A proline in a surface loop marks the binding site on this target, a bacterial ASCH domain-containing protein, and a 76-residue minibinder lays its strands across that ring. Nothing here has been measured: every structure and every effect on binding is a computed prediction.

Target sequence: MEHKMKLLPEPFELIKTRKKVIEVRLNDEKRQKIKIGDTIVFSKLPDLNEKLRVKVVGLLHYETFEQLYRDIPFKYFGREGKTLEWMLESTYKIYTREQERKYGVLGIRIELLE

Starting binder: MSIEELAKKLMAKYLPDFLKKPDPDEPVLVYEDSEGNKGYLYRDEDDNGIYLIITTPDGEQYVFPARQYFSEEELQ

Backbone model:
């Protein structure tokens, strides 16, 4: 199955350069449909002209972003050298605590398709 | 004027009309100048967040979450 997702510019470039191999999302209804072996096509915001195709090779479930960040080395997010405080502060610029409580968190392990 | 000051000004000017649109899933170009800088407003359907994205002709990209600058009430 193929999923279409949009990425802000920096995470897009981190995946493109293979510095980021785990994409982190709320485990909302759309993400719950993702299965290992599926394809994701990411489009780069804002113009949506650049695309990346990836294969889903792992799914990691957590209740909170903090649990995920304490369990996984930050280099897998392309964030080597960042502190936990920085990661959480950056995360909550995108997501709310209420969304986190409602849905939980999904780490999507990906591999670029050539 | 700094890129952040420009972003705040663009959001203040264009958010009211942008918020009236039915949930667009494509970025809306709201700014372009003679130097080739562009500004886009975008509502993400996955997190329901609103972002201003500024691109420059030399390939720099700046992202400003509206949540950092405006109250939840203002973004309704």
């Amino acid at each position: 199955m193929e999923h279409k997702m949009k990425l802000l510019p920096e995470p897009f470039e981190l995946i493109k350069t293979r510095k980021k191999v785990i994409e982190v999302r709320l485990n909302d209804e759309k993400r719950q449909k993702i299965k290992i072996g599926d394809t994701i096509v990411f489009s780069k915001l804002p113009d949506l002209n650049e695309k990346l195709r990836v294969k889903v090779v792992g799914l990691l479930h957590y209740e909170t972003f903090e649990q995920l960040y304490r369990d996984i080395p930050f280099k897998y997010f392309g964030r080597e050298g960042k502190t936990l405080e920085w990661m959480l502060e950056s995360t909550y610029k995108i997501y709310t605590r209420e969304q986190e409580r409602k849905y939980g968190v999904l780490g999507i392990r990906i591999e670029l398709l050539e | 004027m700094s890129i952040e000051e420009l972003a705040k000004k663009l959001m203040a000017k264009y958010l009211p009309d942008f918020l009236k649109k039915p949930d667009p899933d494509e970025p809306v170009l709201v700014y372009e100048d003679s130097e080739g800088n562009k500004g886009y407003l975008y509502r993400d359907e996955d997190d329901n967040g609103i972002y201003l994205i500024i691109t420059t002709p030399d390939g720099e990209q700046y992202v400003f979450p509206a949540r950092q600058y405006f109250s939840e009430e203002e973004l309704q």

The proline is the target's Pro46, covered by the binder's Pro27, Tyr40, Ile53 and Thr55. Elsewhere, the binder's Asp46 reaches from a loop toward the target's Arg25, Lys30 and Arg31. Each mutant is made from, and compared with, the best design so far, called the incumbent.

Under D46Q, the binder's predicted affinity moves downward. Asp46 forms salt bridges with the target's Arg25, Lys30 and Arg31, despite the target's like-charged Asp28 nearby. With glutamine, the complex cannot be modelled reliably, which suggests that a neutral amide is a poor substitute for the carboxylate.

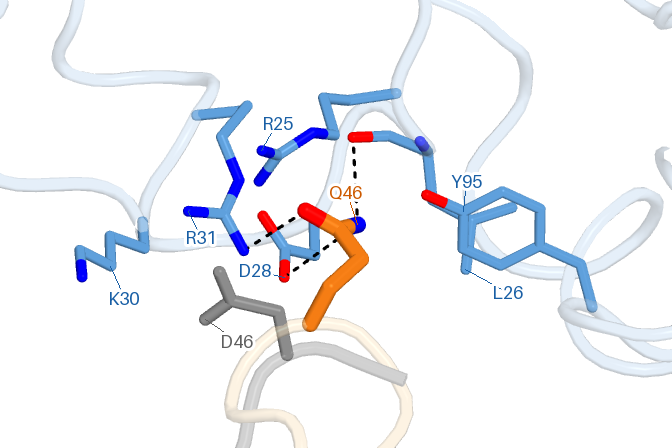
D46Q, with the old side chain gray, the new one orange, and target residues including Arg25, Asp28, Lys30 and Arg31 blue. The close-ups each come from a single predicted structure, whose polar contacts are dashed; only those that persist from model to model count as bonds in the text.

For D46E, the computed verdict is destabilizing for binding. Glutamate keeps the charge behind aspartate's salt bridges, yet the binder's placement becomes uncertain. The extra methylene may put that charge in the wrong spot.

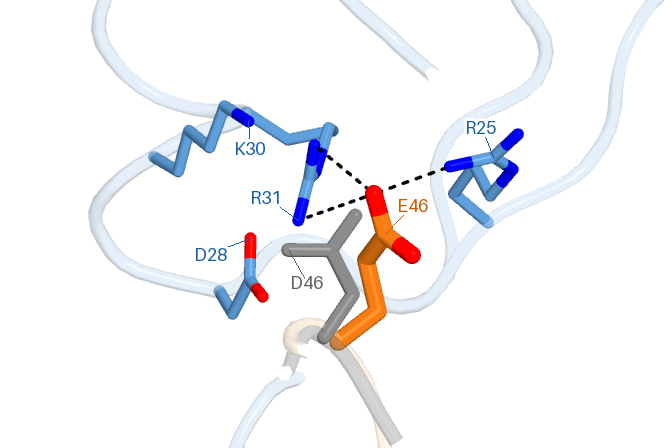
D46E beside the target's Arg25, Asp28, Lys30 and Arg31.

Next to the incumbent, the D23N mutant is predicted to bind better. The mutation removes a negative charge from a binder loop, but neither side chain keeps a lasting contact with the target, so the contacts do not explain the gain. D23N is carried forward.

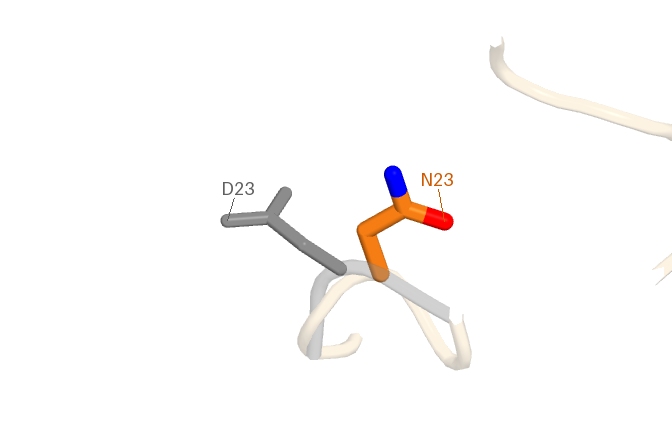
D23N, with no target residue near enough to draw.

Introducing I53L sharply lowers predicted affinity. Ile53, on the binder's third strand, rests against the target's Pro46, and with leucine no dependable arrangement emerges. The two are isomers, so shape is the likely cause: branching at the beta carbon favors strands and may fit the ring better.

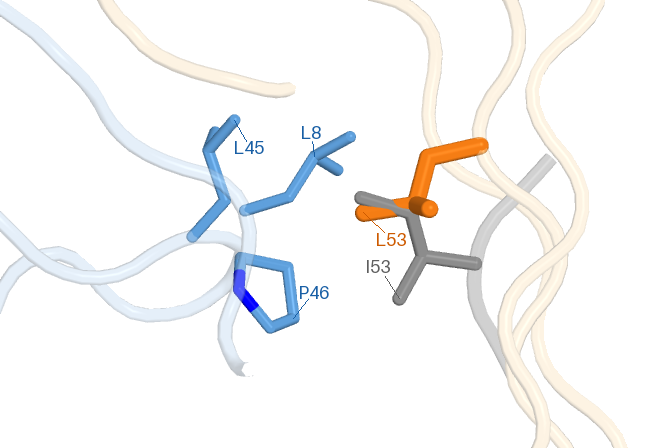
I53L near the target's Leu8, Leu45 and Pro46.

Under Q61E, modelled affinity moves upward. Gln61, on the binder's fourth strand, lies against the target's Pro9. Glutamate, almost identical in shape, keeps that contact and adds a salt bridge to the target's Lys44, the probable source of the gain. The incumbent is now D23N+Q61E.

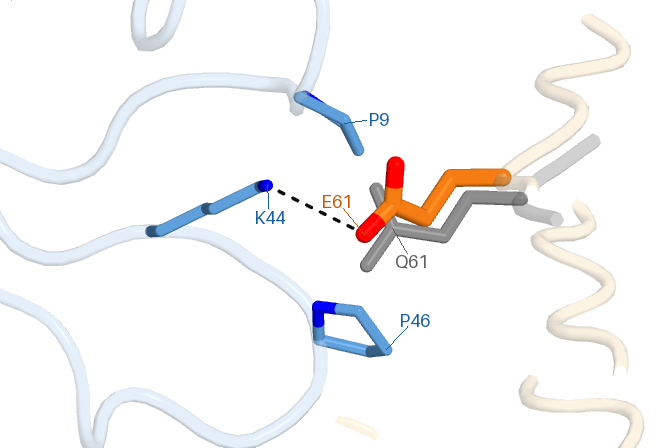
Q61E with the target's Pro9, Lys44 and Pro46.

The predicted verdict on E61R is that it destabilizes binding. Arginine still touches the target's Pro9 and pairs with the target's Asp47, but it brings a positive charge up against Lys44. Trading attraction for repulsion there apparently outweighs the new pairing.

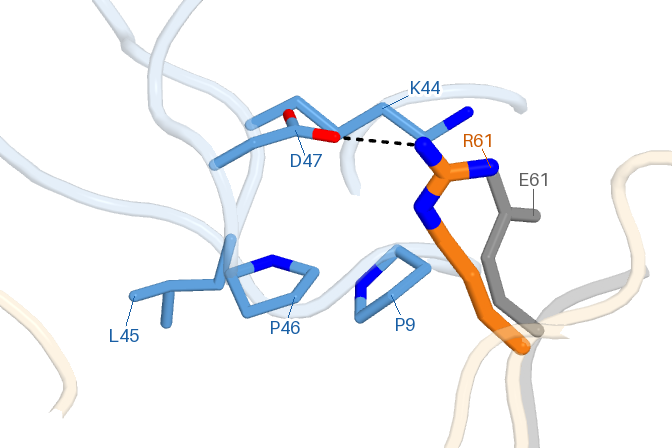
E61R among target residues including Pro9, Lys44 and Asp47.

Compared with the incumbent, Y42P is expected to bind far worse. Tyr42, on the binder's second strand, lies against the target's Lys6 and Leu45, whereas proline reaches only Leu45. The binder also loses salt bridges from Asp25 to the target's Lys6 and from Asp46 to the target's Arg25, along with Pro27's contact with Leu45, although Asp46 gains a backbone hydrogen bond to the target's Arg31. Proline lacks an amide hydrogen and may distort the strand, besides removing the aromatic ring.

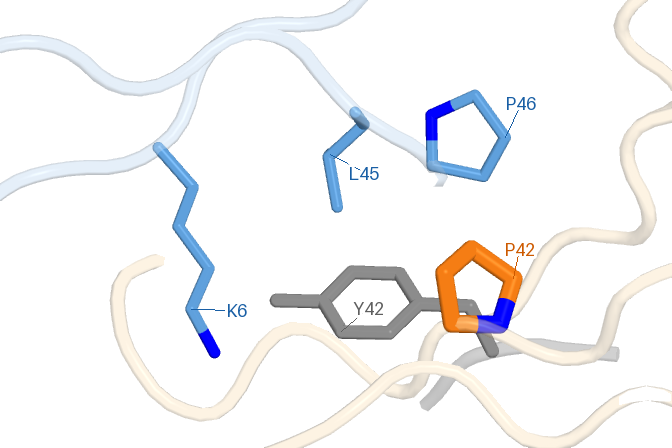
Y42P beside the target's Lys6, Leu45 and Pro46.

Putting P27S into the binder greatly lowers its computed affinity. Pro27 sits in a loop against the target's Leu45 and Pro46, and the serine mutant has no convincing docked position. Serine probably gives up both nonpolar surface and loop stiffness.

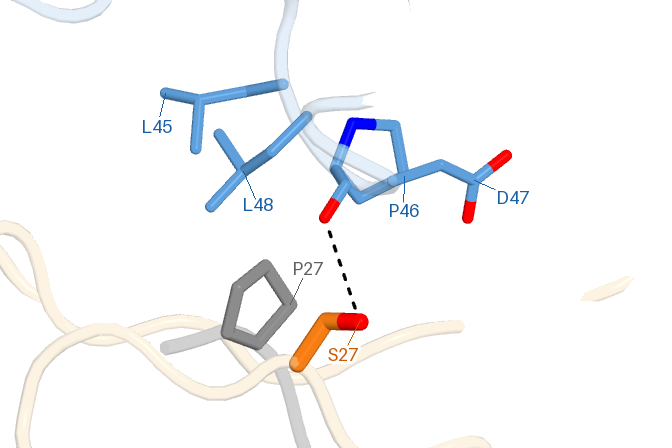
P27S near the target's Leu45, Pro46, Asp47 and Leu48.

Under D46P, predicted affinity falls steeply. Proline cannot make aspartate's salt bridges to the target's basic patch, and it restricts the loop's backbone. Either could explain why the complex is no longer modelled with confidence.

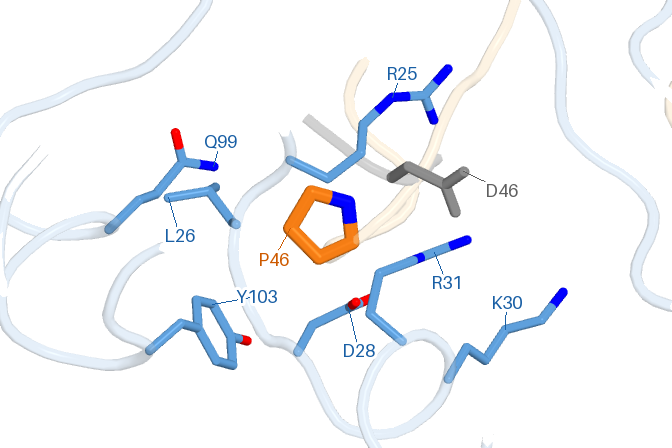
D46P with target residues including Arg25, Lys30, Arg31 and Gln99.

For D46A, the computed verdict is strongly destabilizing for binding, again without a reliable placement. Alanine removes the carboxylate without proline's backbone constraint, so losing the salt bridges seems damaging enough by itself. Glutamine and glutamate cost less, perhaps because they remain polar.

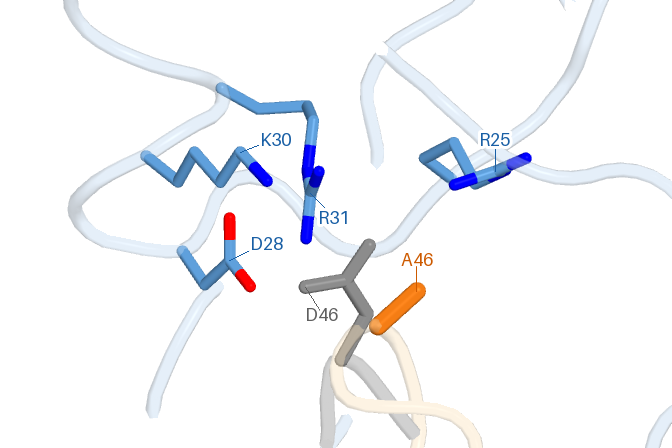
D46A facing the target's Arg25, Asp28, Lys30 and Arg31.

Beside the incumbent, R67K is predicted to bind worse. The binder's Arg67, in a loop, hydrogen-bonds to the backbone of the target's helical Lys93 and Ile94. Lysine bonds instead to the backbone of the target's Tyr92 and leans on Lys93, while the binder's Asp25 gains a backbone hydrogen bond to the target's Lys6. Arginine's broad guanidinium group probably spans neighboring carbonyls better than an amine can.

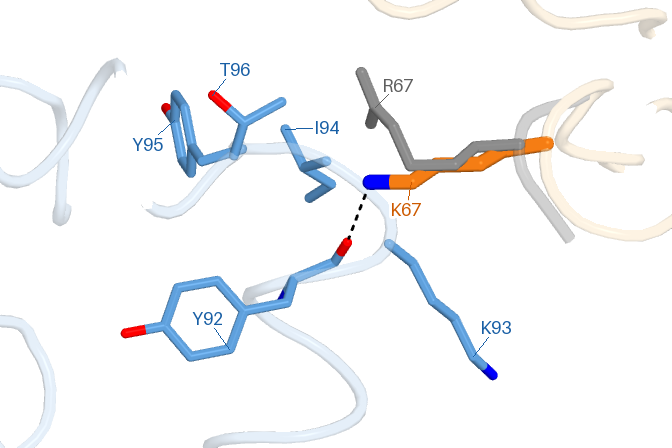
R67K along the target's Tyr92 through Thr96.

Introducing Q68W lowers modelled affinity. Both side chains at this loop position rest on the target's Lys93, so the large indole finds no new partner. Farther away, the binder's Glu26 meets the target's Leu48, but its Asp25 loses the salt bridge to the target's Lys6, which may account for the decline.

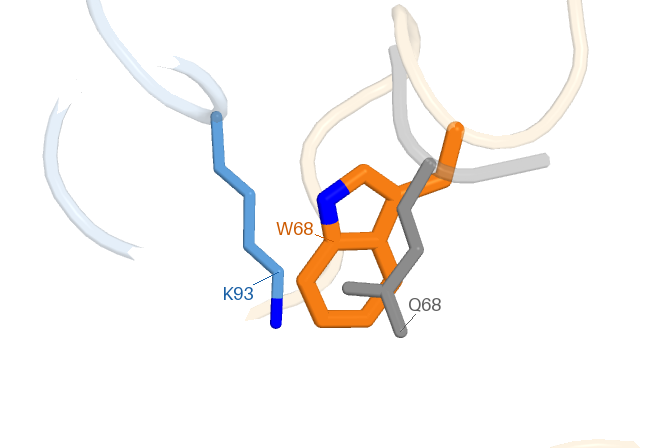
Q68W next to the target's Lys93.

Under E61F, expected affinity drops a long way. Phenylalanine touches the target's Pro9, Lys44 and Pro46 but forfeits the salt bridge. The binder's Val63 also comes off Pro9, while its Pro27 picks up the target's Leu48. Lost charge alone seems insufficient, since arginine costs less; the rigid ring may also disturb nearby packing.

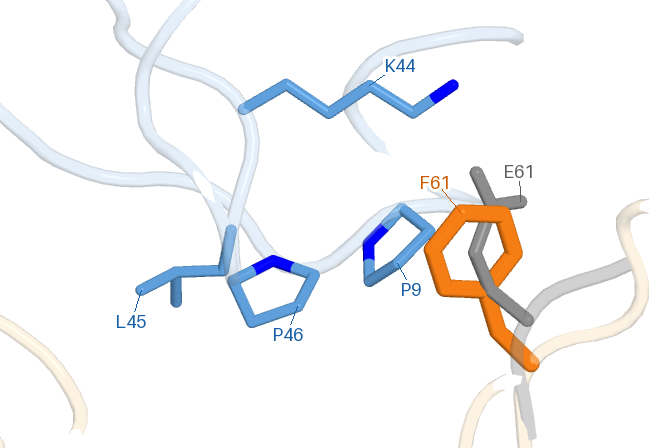
E61F with the target's Pro9, Lys44, Leu45 and Pro46.

The prediction for Y42E is a severe destabilization of binding. Glutamate could in principle pair with the target's Lys6, yet no trustworthy complex results. Together with Y42P, this suggests that tyrosine's broad contact with the target's Lys6 and Leu45 is what matters.

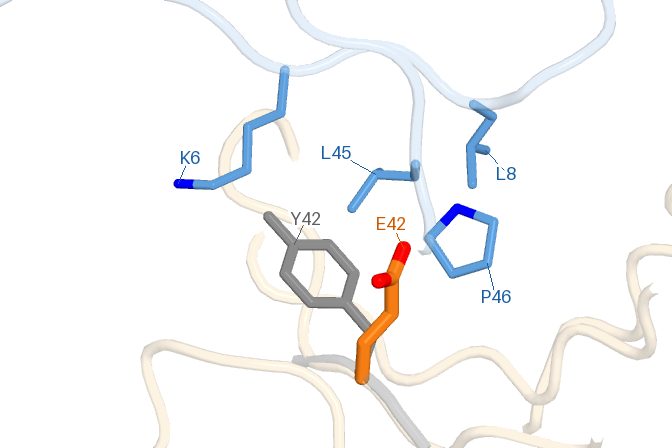
Y42E, laid onto the earlier design's pose, with the target's Lys6, Leu8, Leu45 and Pro46.

Against the incumbent, E45D is computed to bind worse. The binder's loop residue Glu45 only grazes the target's Lys30, and the shorter aspartate holds no consistent contact. Its neighbors suffer too: Asp46 loses its salt bridge to the target's Arg25, and Asp47 its backbone hydrogen bond to the target's Gln99. The loop may have shifted, and a new backbone hydrogen bond from the binder's Asp25 to the target's Lys6 does not compensate.

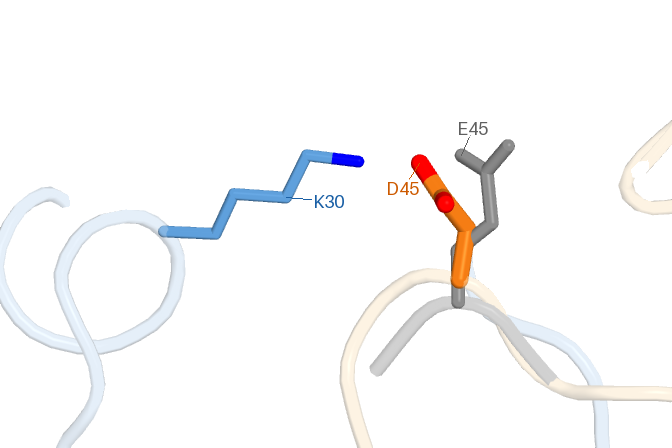
E45D near the target's Lys30.

Introducing Y40I cuts predicted affinity heavily. Tyr40, on the binder's second strand, covers the target's Pro46, and with isoleucine the docking becomes uncertain. Aromatic faces pair well with proline rings, an interaction that a smaller aliphatic side chain probably cannot replace.

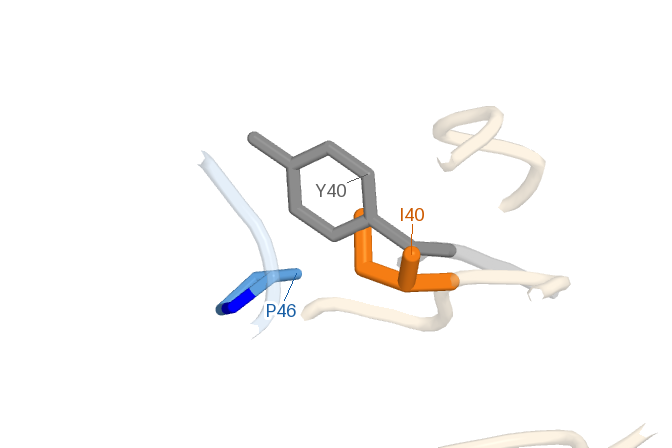
Y40I beside the target's Pro46.

Under R67H, modelled affinity moves downward. Histidine touches the target's Lys93 and keeps the hydrogen bond to its backbone, but loses the one to Ile94. The binder's Asp47 also loses its backbone bond to the target's Gln99, while its Asp25 gains one to the target's Lys6. Like lysine, histidine seems unable to reproduce arginine's geometry.

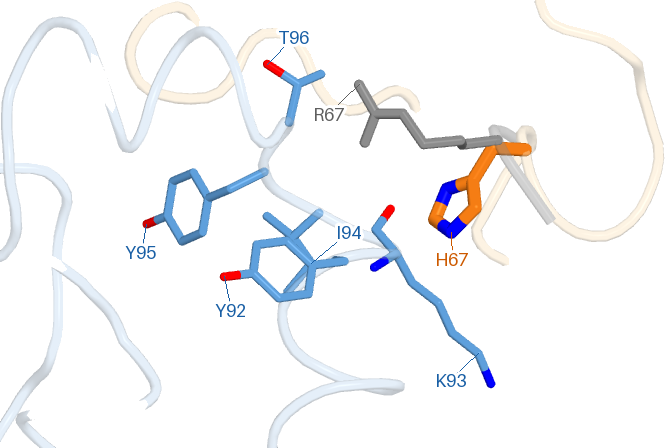
R67H along the target's Tyr92 through Thr96.

For G49S, the computed verdict is stabilizing for binding. Gly49, on the binder's third strand, has no persistent target contact, whereas serine rests on the target's Ile94. In the binder's loops, Asp25 gains a backbone hydrogen bond to the target's Lys6, and Pro27 and Asp46 settle against the target's Leu48 and Lys30, respectively. In exchange, Asp46 loses its salt bridge to the target's Arg25, and the binder's Asp47 leaves Ile94. Serine may fill a small gap and steady the strand. G49S is kept.

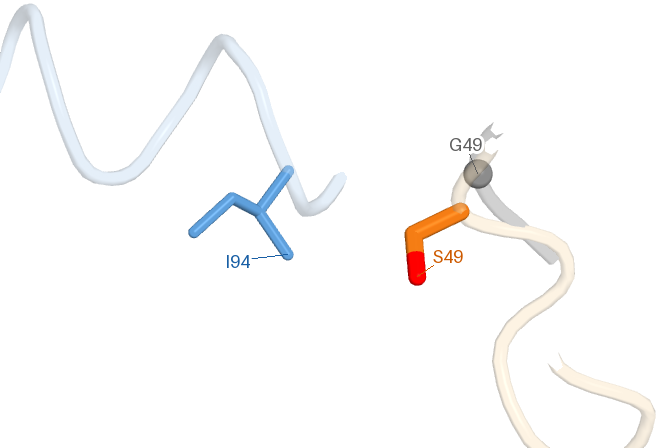
G49S next to the target's Ile94.

The best design overall is D23N+G49S+Q61E, predicted to bind far better than the start, with a confidently modelled interface.

Final binder: MSIEELAKKLMAKYLPDFLKKPNPDEPVLVYEDSEGNKGYLYRDEDDNSIYLIITTPDGEEYVFPARQYFSEEELQ

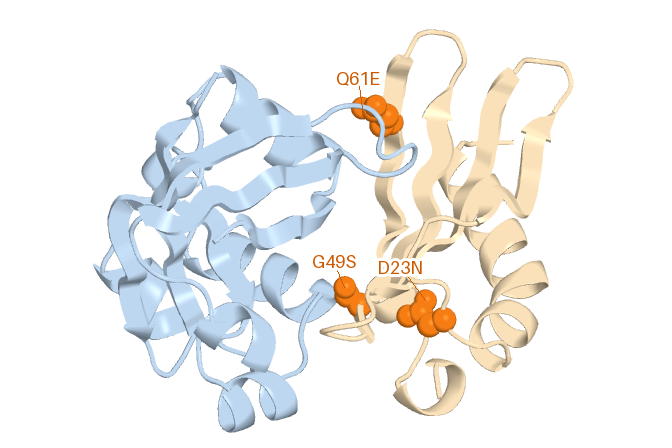
The final complex, with the target pale blue, the binder pale orange and the side chains that differ from the start as orange spheres.

The predictions favor a binder that fits closely around the target's Leu45 and Pro46, using proline at binder position 27, aromatic rings at 40 and 42, and beta-branched isoleucine at 53. They also favor well-placed acids: aspartate at 46 for the target's Lys30 and Arg31, glutamate rather than aspartate at 45, and glutamate at 61 for the target's Lys44. The target's Ile94 is best served by a small side chain, serine, at 49 and by arginine at 67 bonding to its backbone. Asparagine is preferred to aspartate at 23, for no reason the contacts reveal.

The same predictions argue against proline at 42 or 46, a positive or aromatic side chain at 61, and tryptophan at 68. They also caution against assuming that a conservative swap is safe, since I53L, D46E, E45D and R67K all preserve chemical class and all weaken predicted binding.